Interviewer: The target is a transcriptional regulator with an XRE-family HTH domain from Nocardiopsis composta, possibly just one domain of the protein: MANYPDFLQALNELRFQNDLSQRELVRRDTTGKLTRSTVGAVLRGERSATLAMVVAYVRACGVSELAVNAWESAWERLAYPHMLHQHYLRWLGMKRRECAERMRLEEARYGRPAGRWWARELRRCPSDREGPGSVGTGPRR

The starting design is a 71-residue minibinder: VLSVAEAIAEVMKNWKDFSPEQRRNEARKLLERAKEEAKVTDDELVKFLASLSPEDFLDFLDSLADFMANQ

Modelled complex:
């Protein structure tokens, strides 16, 4: 397994090698962590594979506890970096929206664009695409 | 020697059990690791993390914990 898609494929192959449908896998799960929709979404790459879900999945496939440990290590190596990158994109989006909302509220409050002070505020937001060079006026200059 | 991503994964295993002071200390250590790794990589995520203030980095980790719990 060299990457996250290979990790997901390995989960699917493990289920197939044990002659389990996704429904049968969910039925075998005693933890309540698995549902058909969640298993399907994770295997299609539409939802992130959490450690709890992976452990429940492989145990429902009937692997030994030593094999569970190996799957946990693989998750940490292959799935966690993917989830970290997804969080980074979400966090960056949140910070950009917060910055943009501050700019809109300032414009609404003073009845004009937030001028040069917004250029300073944008430098504080995690953004690579806008520089501080925009010109304008605001009451906080 | 762990990458900063691997180091974050390790710290986050016990994040909910840390006091606020422990979280700040662990975040500081991770931020310094990110700054060191950024010197030898072009990885966009590593460079981004290394650029954060300590306060923003701590916020990033706190929100990461929430993100992981809600997956």

Where does it sit?

Designer: Mainly along a helical stretch of the target from Glu76 to Lys95. Target Tyr80, Met83, Leu84, His87, Tyr88 and Trp91 form a largely aromatic and hydrophobic face, which the binder covers with its first, third and fourth helices. All structures and binding outcomes here are computed, and none is measured. Each round is compared with the reference, the best design so far.

Interviewer: Round one changes Leu45 to Ala, in the binder's third helix. What happens?

Designer: Predicted binding is far weaker. Leu45 rests against target Leu84 and Tyr88, and with alanine there is no reliable bound arrangement. A methyl group probably cannot fill the space between those bulky side chains.

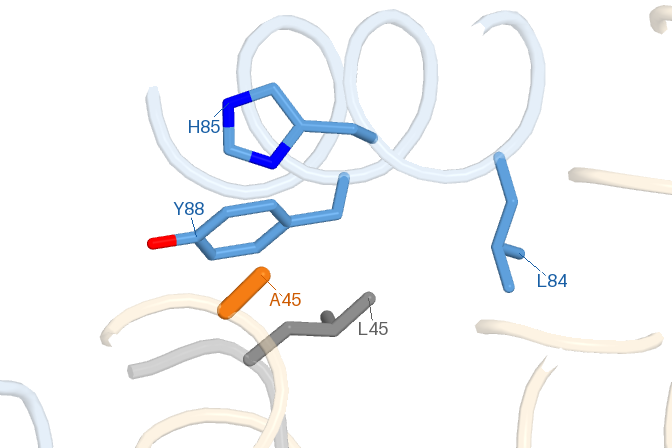
Leu45 to Ala near target Leu84, His85 and Tyr88, with the old side chain gray, the new one orange and target residues blue. Each close-up shows one of several predicted models, with close polar atoms joined by dashes; some don't hold up in repeat predictions, and the text doesn't count them.

Interviewer: What about Met12 to Trp, Leu45 to Val and Phe60 to Val together?

Designer: That is a large predicted loss, with no convincing complex. Met12, in the first helix, only grazes target Tyr80, but Phe60, in the fourth, nestles among target Leu84, His87, Tyr88 and Trp91. Shrinking both Phe60 and Leu45 plausibly hollows out the interface, though the three edits cannot be separated.

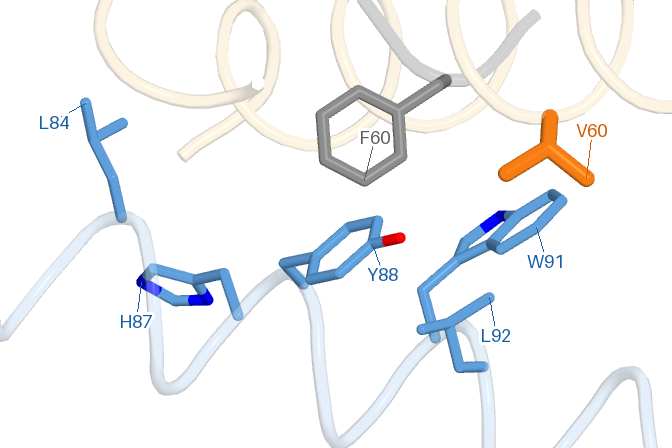
Phe60 to Val beside target Leu84, His87, Tyr88 and Trp91.

Interviewer: Round three combines Asp59 to Leu, Ser63 to Asn and Gln71 to Glu.

Designer: The set is predicted to be severely damaging, and the binder's placement becomes uncertain. In the fourth helix, Asp59 makes a hydrogen bond to target Trp91 and a salt bridge to Lys95, while Ser63 hydrogen-bonds to target His87. The terminal Gln71 bonds to the target's Ser48. Leucine can make neither of the aspartate's bonds, and the other edits alter reach or charge, so any of them could contribute.

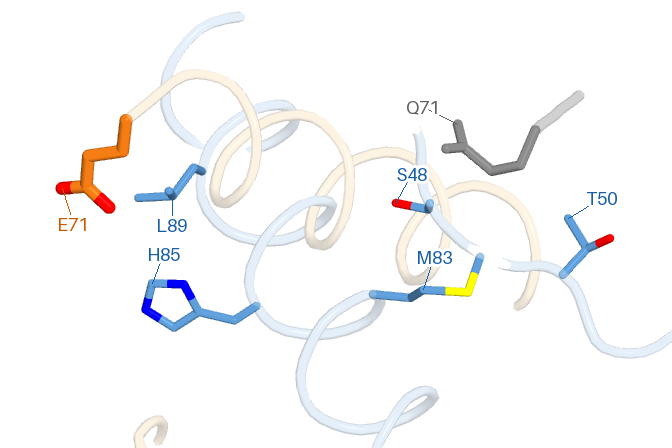
Gln71 to Glu, laid onto the earlier design's pose, near target Ser48, Thr50 and Met83.

Interviewer: And Ala9 to Glu, Leu45 to Ala and Leu64 to Met?

Designer: This variant is predicted to bind much more weakly, again without a dependable pose. Ala9, in the first helix, lies against target Tyr80, and Leu64, in the fourth, against target Leu84 and His87. Since Leu45 to Ala causes a large loss alone, we learn little about the other two.

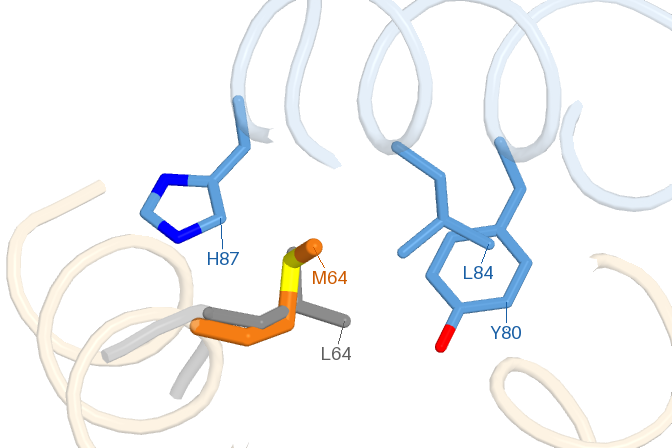
Leu64 to Met near target Tyr80, Leu84 and His87.

Interviewer: How do Lys13 to Tyr, Asp59 to Trp and Phe67 to Thr fare?

Designer: They are predicted to be strongly deleterious. Position 13, in the first helix, gives up its salt bridge to target Glu76. Trp59 leans on target Trp91 and Met94 but forfeits the bridge to Lys95. In the fourth helix, Phe67 covers target Gln86, His87 and Arg90, whereas threonine only skims that area. The binder also moves, and its Glu44 and Leu52 lose hold of target Tyr88 and Trp91, respectively. The new tryptophan contacts apparently cannot make up for all that.

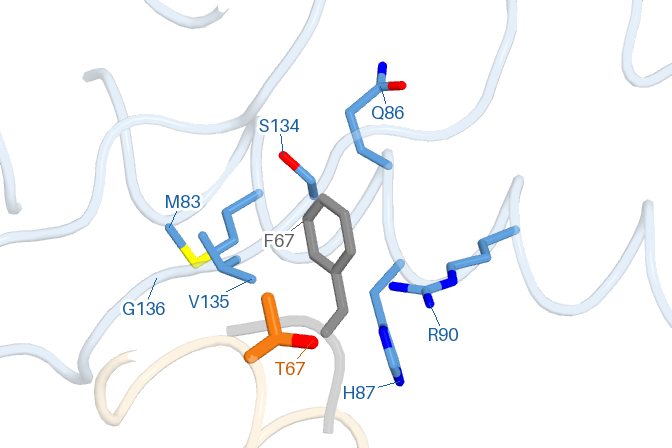
Phe67 to Thr beside target Met83, Gln86, His87 and Arg90.

Interviewer: Round six is Val1 to Gln, at the binder's amino terminus.

Designer: It is predicted to be neutral. Neither side chain engages the target consistently. The pose moves and binder Glu44 loses its hydrogen bond to target Tyr88, which suggests that bond is dispensable. We stay with the starting design.

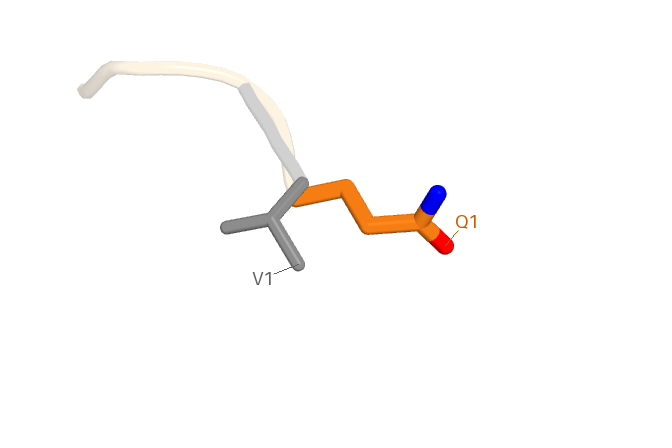
Val1 to Gln, with no target residue close enough to be drawn.

Interviewer: What does Phe60 to Leu do alone?

Designer: Predicted binding drops sharply, and no trustworthy pose emerges. Leucine is hydrophobic too, but it lacks the broad, flat ring that Phe60 sets among target Leu84, His87, Tyr88 and Trp91. I infer that this spot needs size and shape as well as hydrophobicity, which also fits the round containing valine.

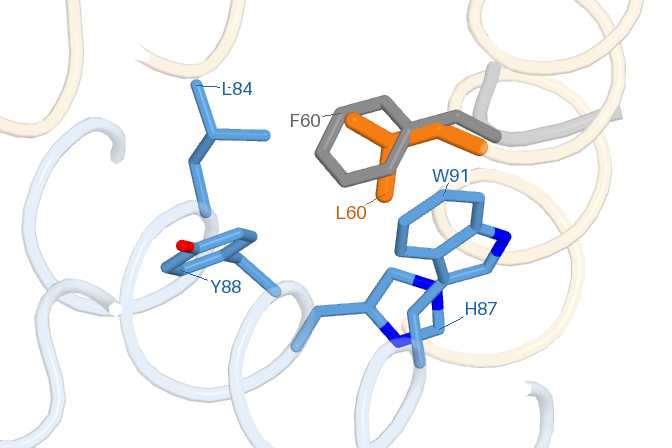
Phe60 to Leu among target Leu84, His87, Tyr88 and Trp91.

Interviewer: Next come Ile8 to Thr, Leu64 to Ala and Phe67 to Arg.

Designer: Together they give a large predicted loss and an unresolved binding mode. Ile8, in the first helix, brushes target Tyr80 and Leu84. Alanine at 64 removes bulk beside target Leu84 and His87, and arginine at 67 would bring a positive charge near target Arg90. Each is a plausible cause, but none is isolated.

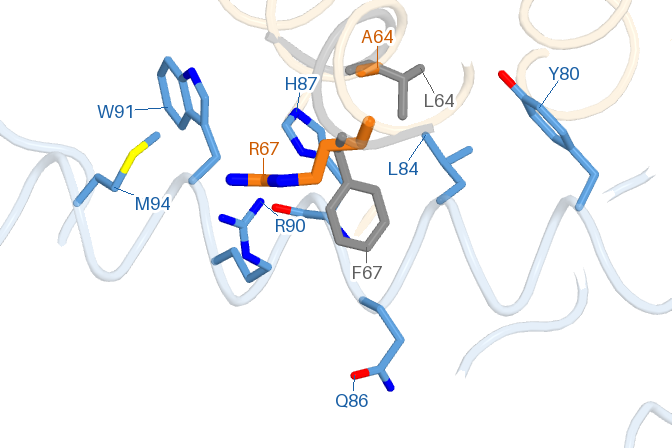
Phe67 to Arg and Leu64 to Ala, laid onto the earlier design's pose, near target Leu84, His87 and Arg90.

Interviewer: And Asp59 to Glu?

Designer: That is predicted to be tolerated, with no real change, so it isn't carried forward. The longer acid keeps the salt bridge to target Lys95 while dropping the hydrogen bond to Trp91. The charge may therefore matter more than that bond.

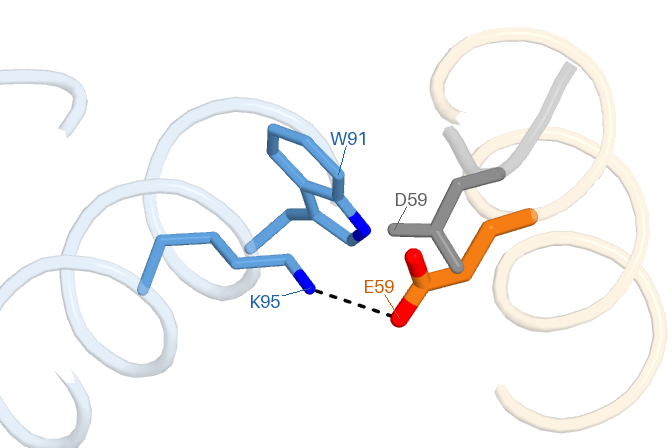
Asp59 to Glu beside target Trp91 and Lys95.

Interviewer: Round ten changes Met68 to Arg, near the end of the fourth helix.

Designer: Predicted binding is weaker. Methionine touches both target Tyr80 and Met83, and arginine keeps only Met83. Losing Tyr80 is a likely cost. Binder Glu10 also ceases to sit near the like-charged target Glu76, but any relief from that is evidently insufficient.

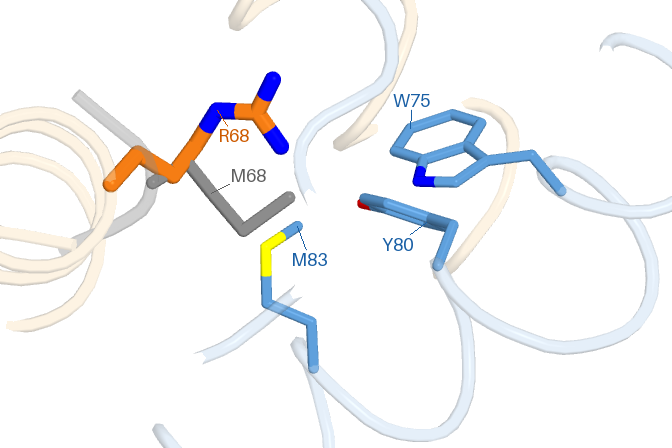
Met68 to Arg near target Trp75, Tyr80 and Met83.

Interviewer: What about Ile8 to Glu?

Designer: It is predicted to be highly damaging, leaving no credible pose. Ile8's light contact with target Tyr80 and Leu84 hardly explains so large an effect. A charge may be costly in that nonpolar setting, or it may disturb the binder's own helix packing.

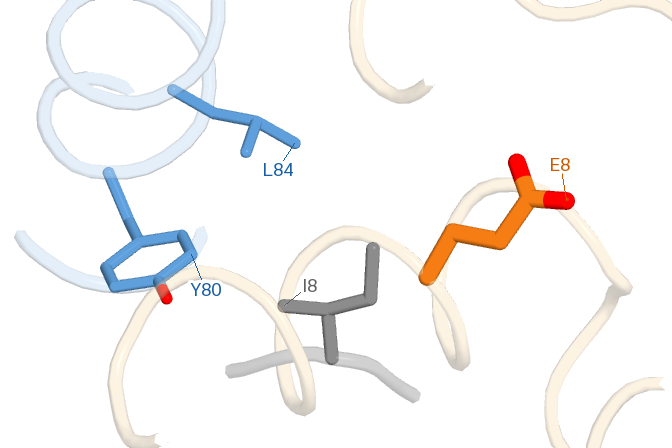
Ile8 to Glu, laid onto the earlier design's pose, near target Tyr80 and Leu84.

Interviewer: Then Leu52 to Ile, Asp59 to Glu and Phe67 to Arg?

Designer: The combination is predicted to bind far more weakly, with no clear placement. Asp59 to Glu is neutral alone, so suspicion falls on the others. Leu52, in the loop before the fourth helix, rests on target Trp91, and isoleucine branches differently. Arginine at 67 again replaces a ring with a positive charge near target Arg90, though it never appears by itself.

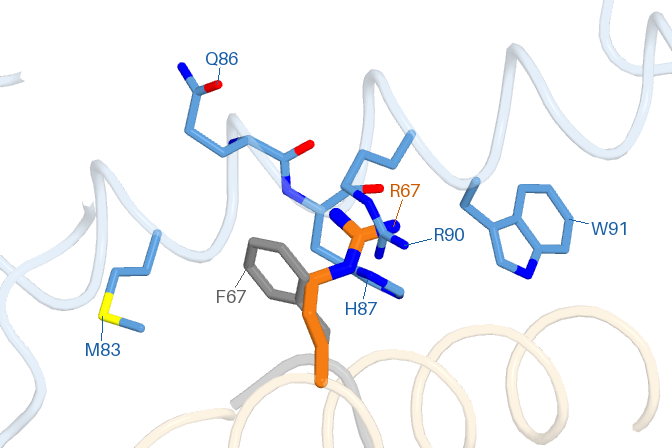
Phe67 to Arg, laid onto the earlier design's pose, near target Gln86, His87 and Arg90.

Interviewer: Round thirteen is Asp56 to Glu, early in the fourth helix.

Designer: Predicted binding is essentially unchanged, and the reference stands. Aspartate lies against target Trp91, while glutamate only grazes Trp91 and Pro126. Close contact from this position seems to add little.

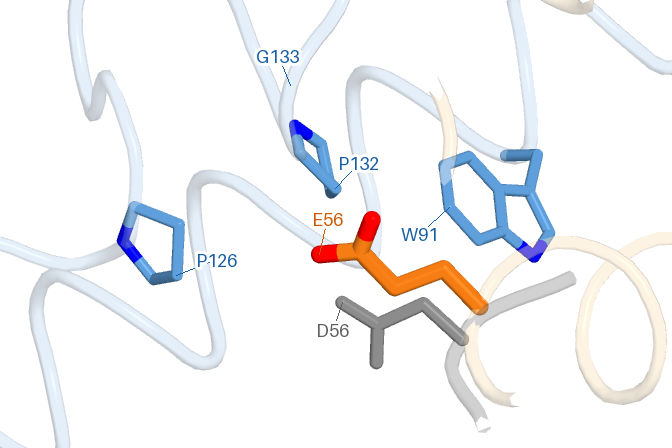
Asp56 to Glu near target Trp91 and Pro126.

Interviewer: And Ser51 to Glu, in the third helix?

Designer: This is a predicted gain, and it becomes the reference. Neither residue holds a lasting contact with the target, but the binder settles differently. Its Ala5 now meets target Pro81, Ile8 sits more firmly on target Leu84, and Leu45 reaches target His85. Meanwhile binder Phe48 leaves target Trp91, Glu44 loses its bond to target Tyr88, and Phe60 loses a backbone hydrogen bond with target His87. The benefit looks indirect, and the contacts don't show why glutamate brings it about.

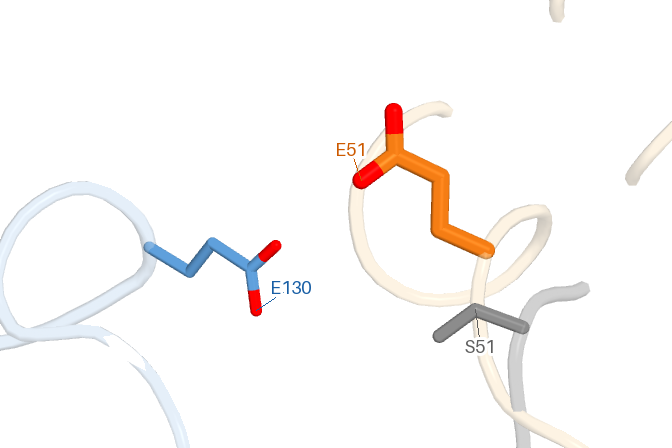
Ser51 to Glu near target Glu130.

Interviewer: On that background, what about Glu6 to Gln, Phe48 to Ser and Met68 to Glu?

Designer: They are predicted to be beneficial, and all three join the reference. In the first helix, Glu6 only brushes target Arg77, whereas the uncharged Gln6 lies against target Glu76 and hydrogen-bonds to its backbone. In the third, the binder's new Ser48 keeps contact with target Tyr88 but gives up Phe48's contact with Glu130. Glu68 stays on target Met83 and forms a hydrogen bond to Tyr80, the residue arginine fails to hold. The new bonds may explain the gain, but no single edit can take credit.

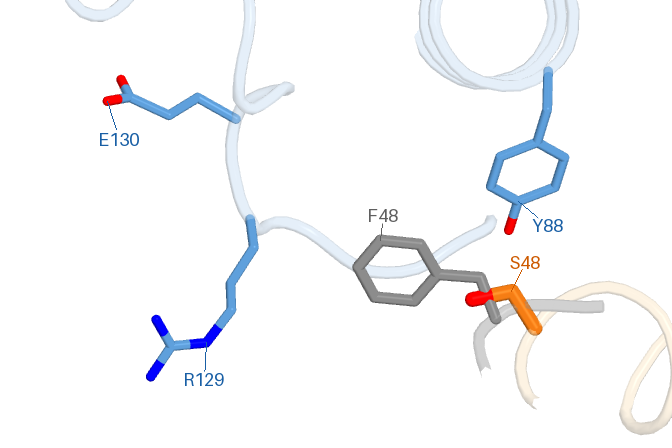
Phe48 to Ser near target Tyr88, Arg129 and Glu130.

Interviewer: What do Asn14 to Glu, Glu21 to Lys and Val40 to Lys do?

Designer: They are predicted to be neutral and aren't kept. Position 14 is in the first helix and the others are in the second. None engages the target steadily before or after, which probably explains why the charge changes matter so little.

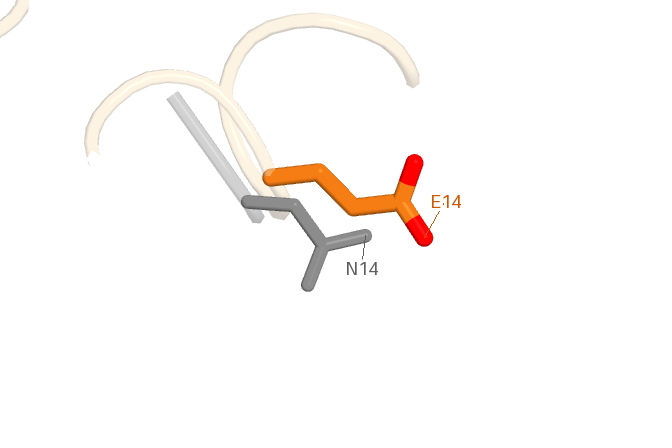
Asn14 to Glu, with no target residue close enough to be drawn.

Interviewer: Which design comes out best overall?

Designer: The one carrying Glu6 to Gln, Phe48 to Ser, Ser51 to Glu and Met68 to Glu. Its modelled interface is confident, and its predicted binding is much stronger than the starting design's.

Its sequence is: VLSVAQAIAEVMKNWKDFSPEQRRNEARKLLERAKEEAKVTDDELVKSLAELSPEDFLDFLDSLADFEANQ

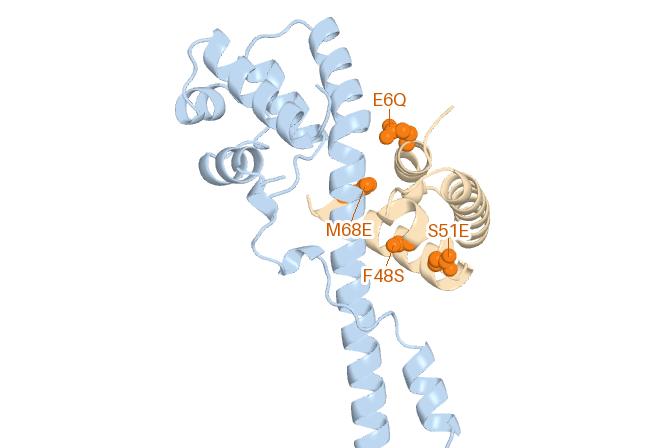
The whole final complex, with the target pale blue, the binder pale orange and side chains that differ from the start as orange spheres.

Interviewer: So what does this target want from a binder?

Designer: The predictions favor a well-filled hydrophobic centre over target Leu84, His87, Tyr88 and Trp91. The clearest needs are the binder's aromatic Phe60, a full-sized Leu45 and a nonpolar Ile8. Binder Leu52, Leu64 and Phe67 extend that surface, although their edits come only in combinations.

Around it, the favored design uses matched polar groups: an acid at 59 for target Lys95, Lys13 and Gln6 for target Glu76, Ser63 for target His87, and Glu68 for target Tyr80. Glu51 appears to help without a steady contact of its own. The predictions argue against shrinking positions 45 or 60, putting an acid at 8 or placing arginine at 68, and less certainly against removing the ring at 67.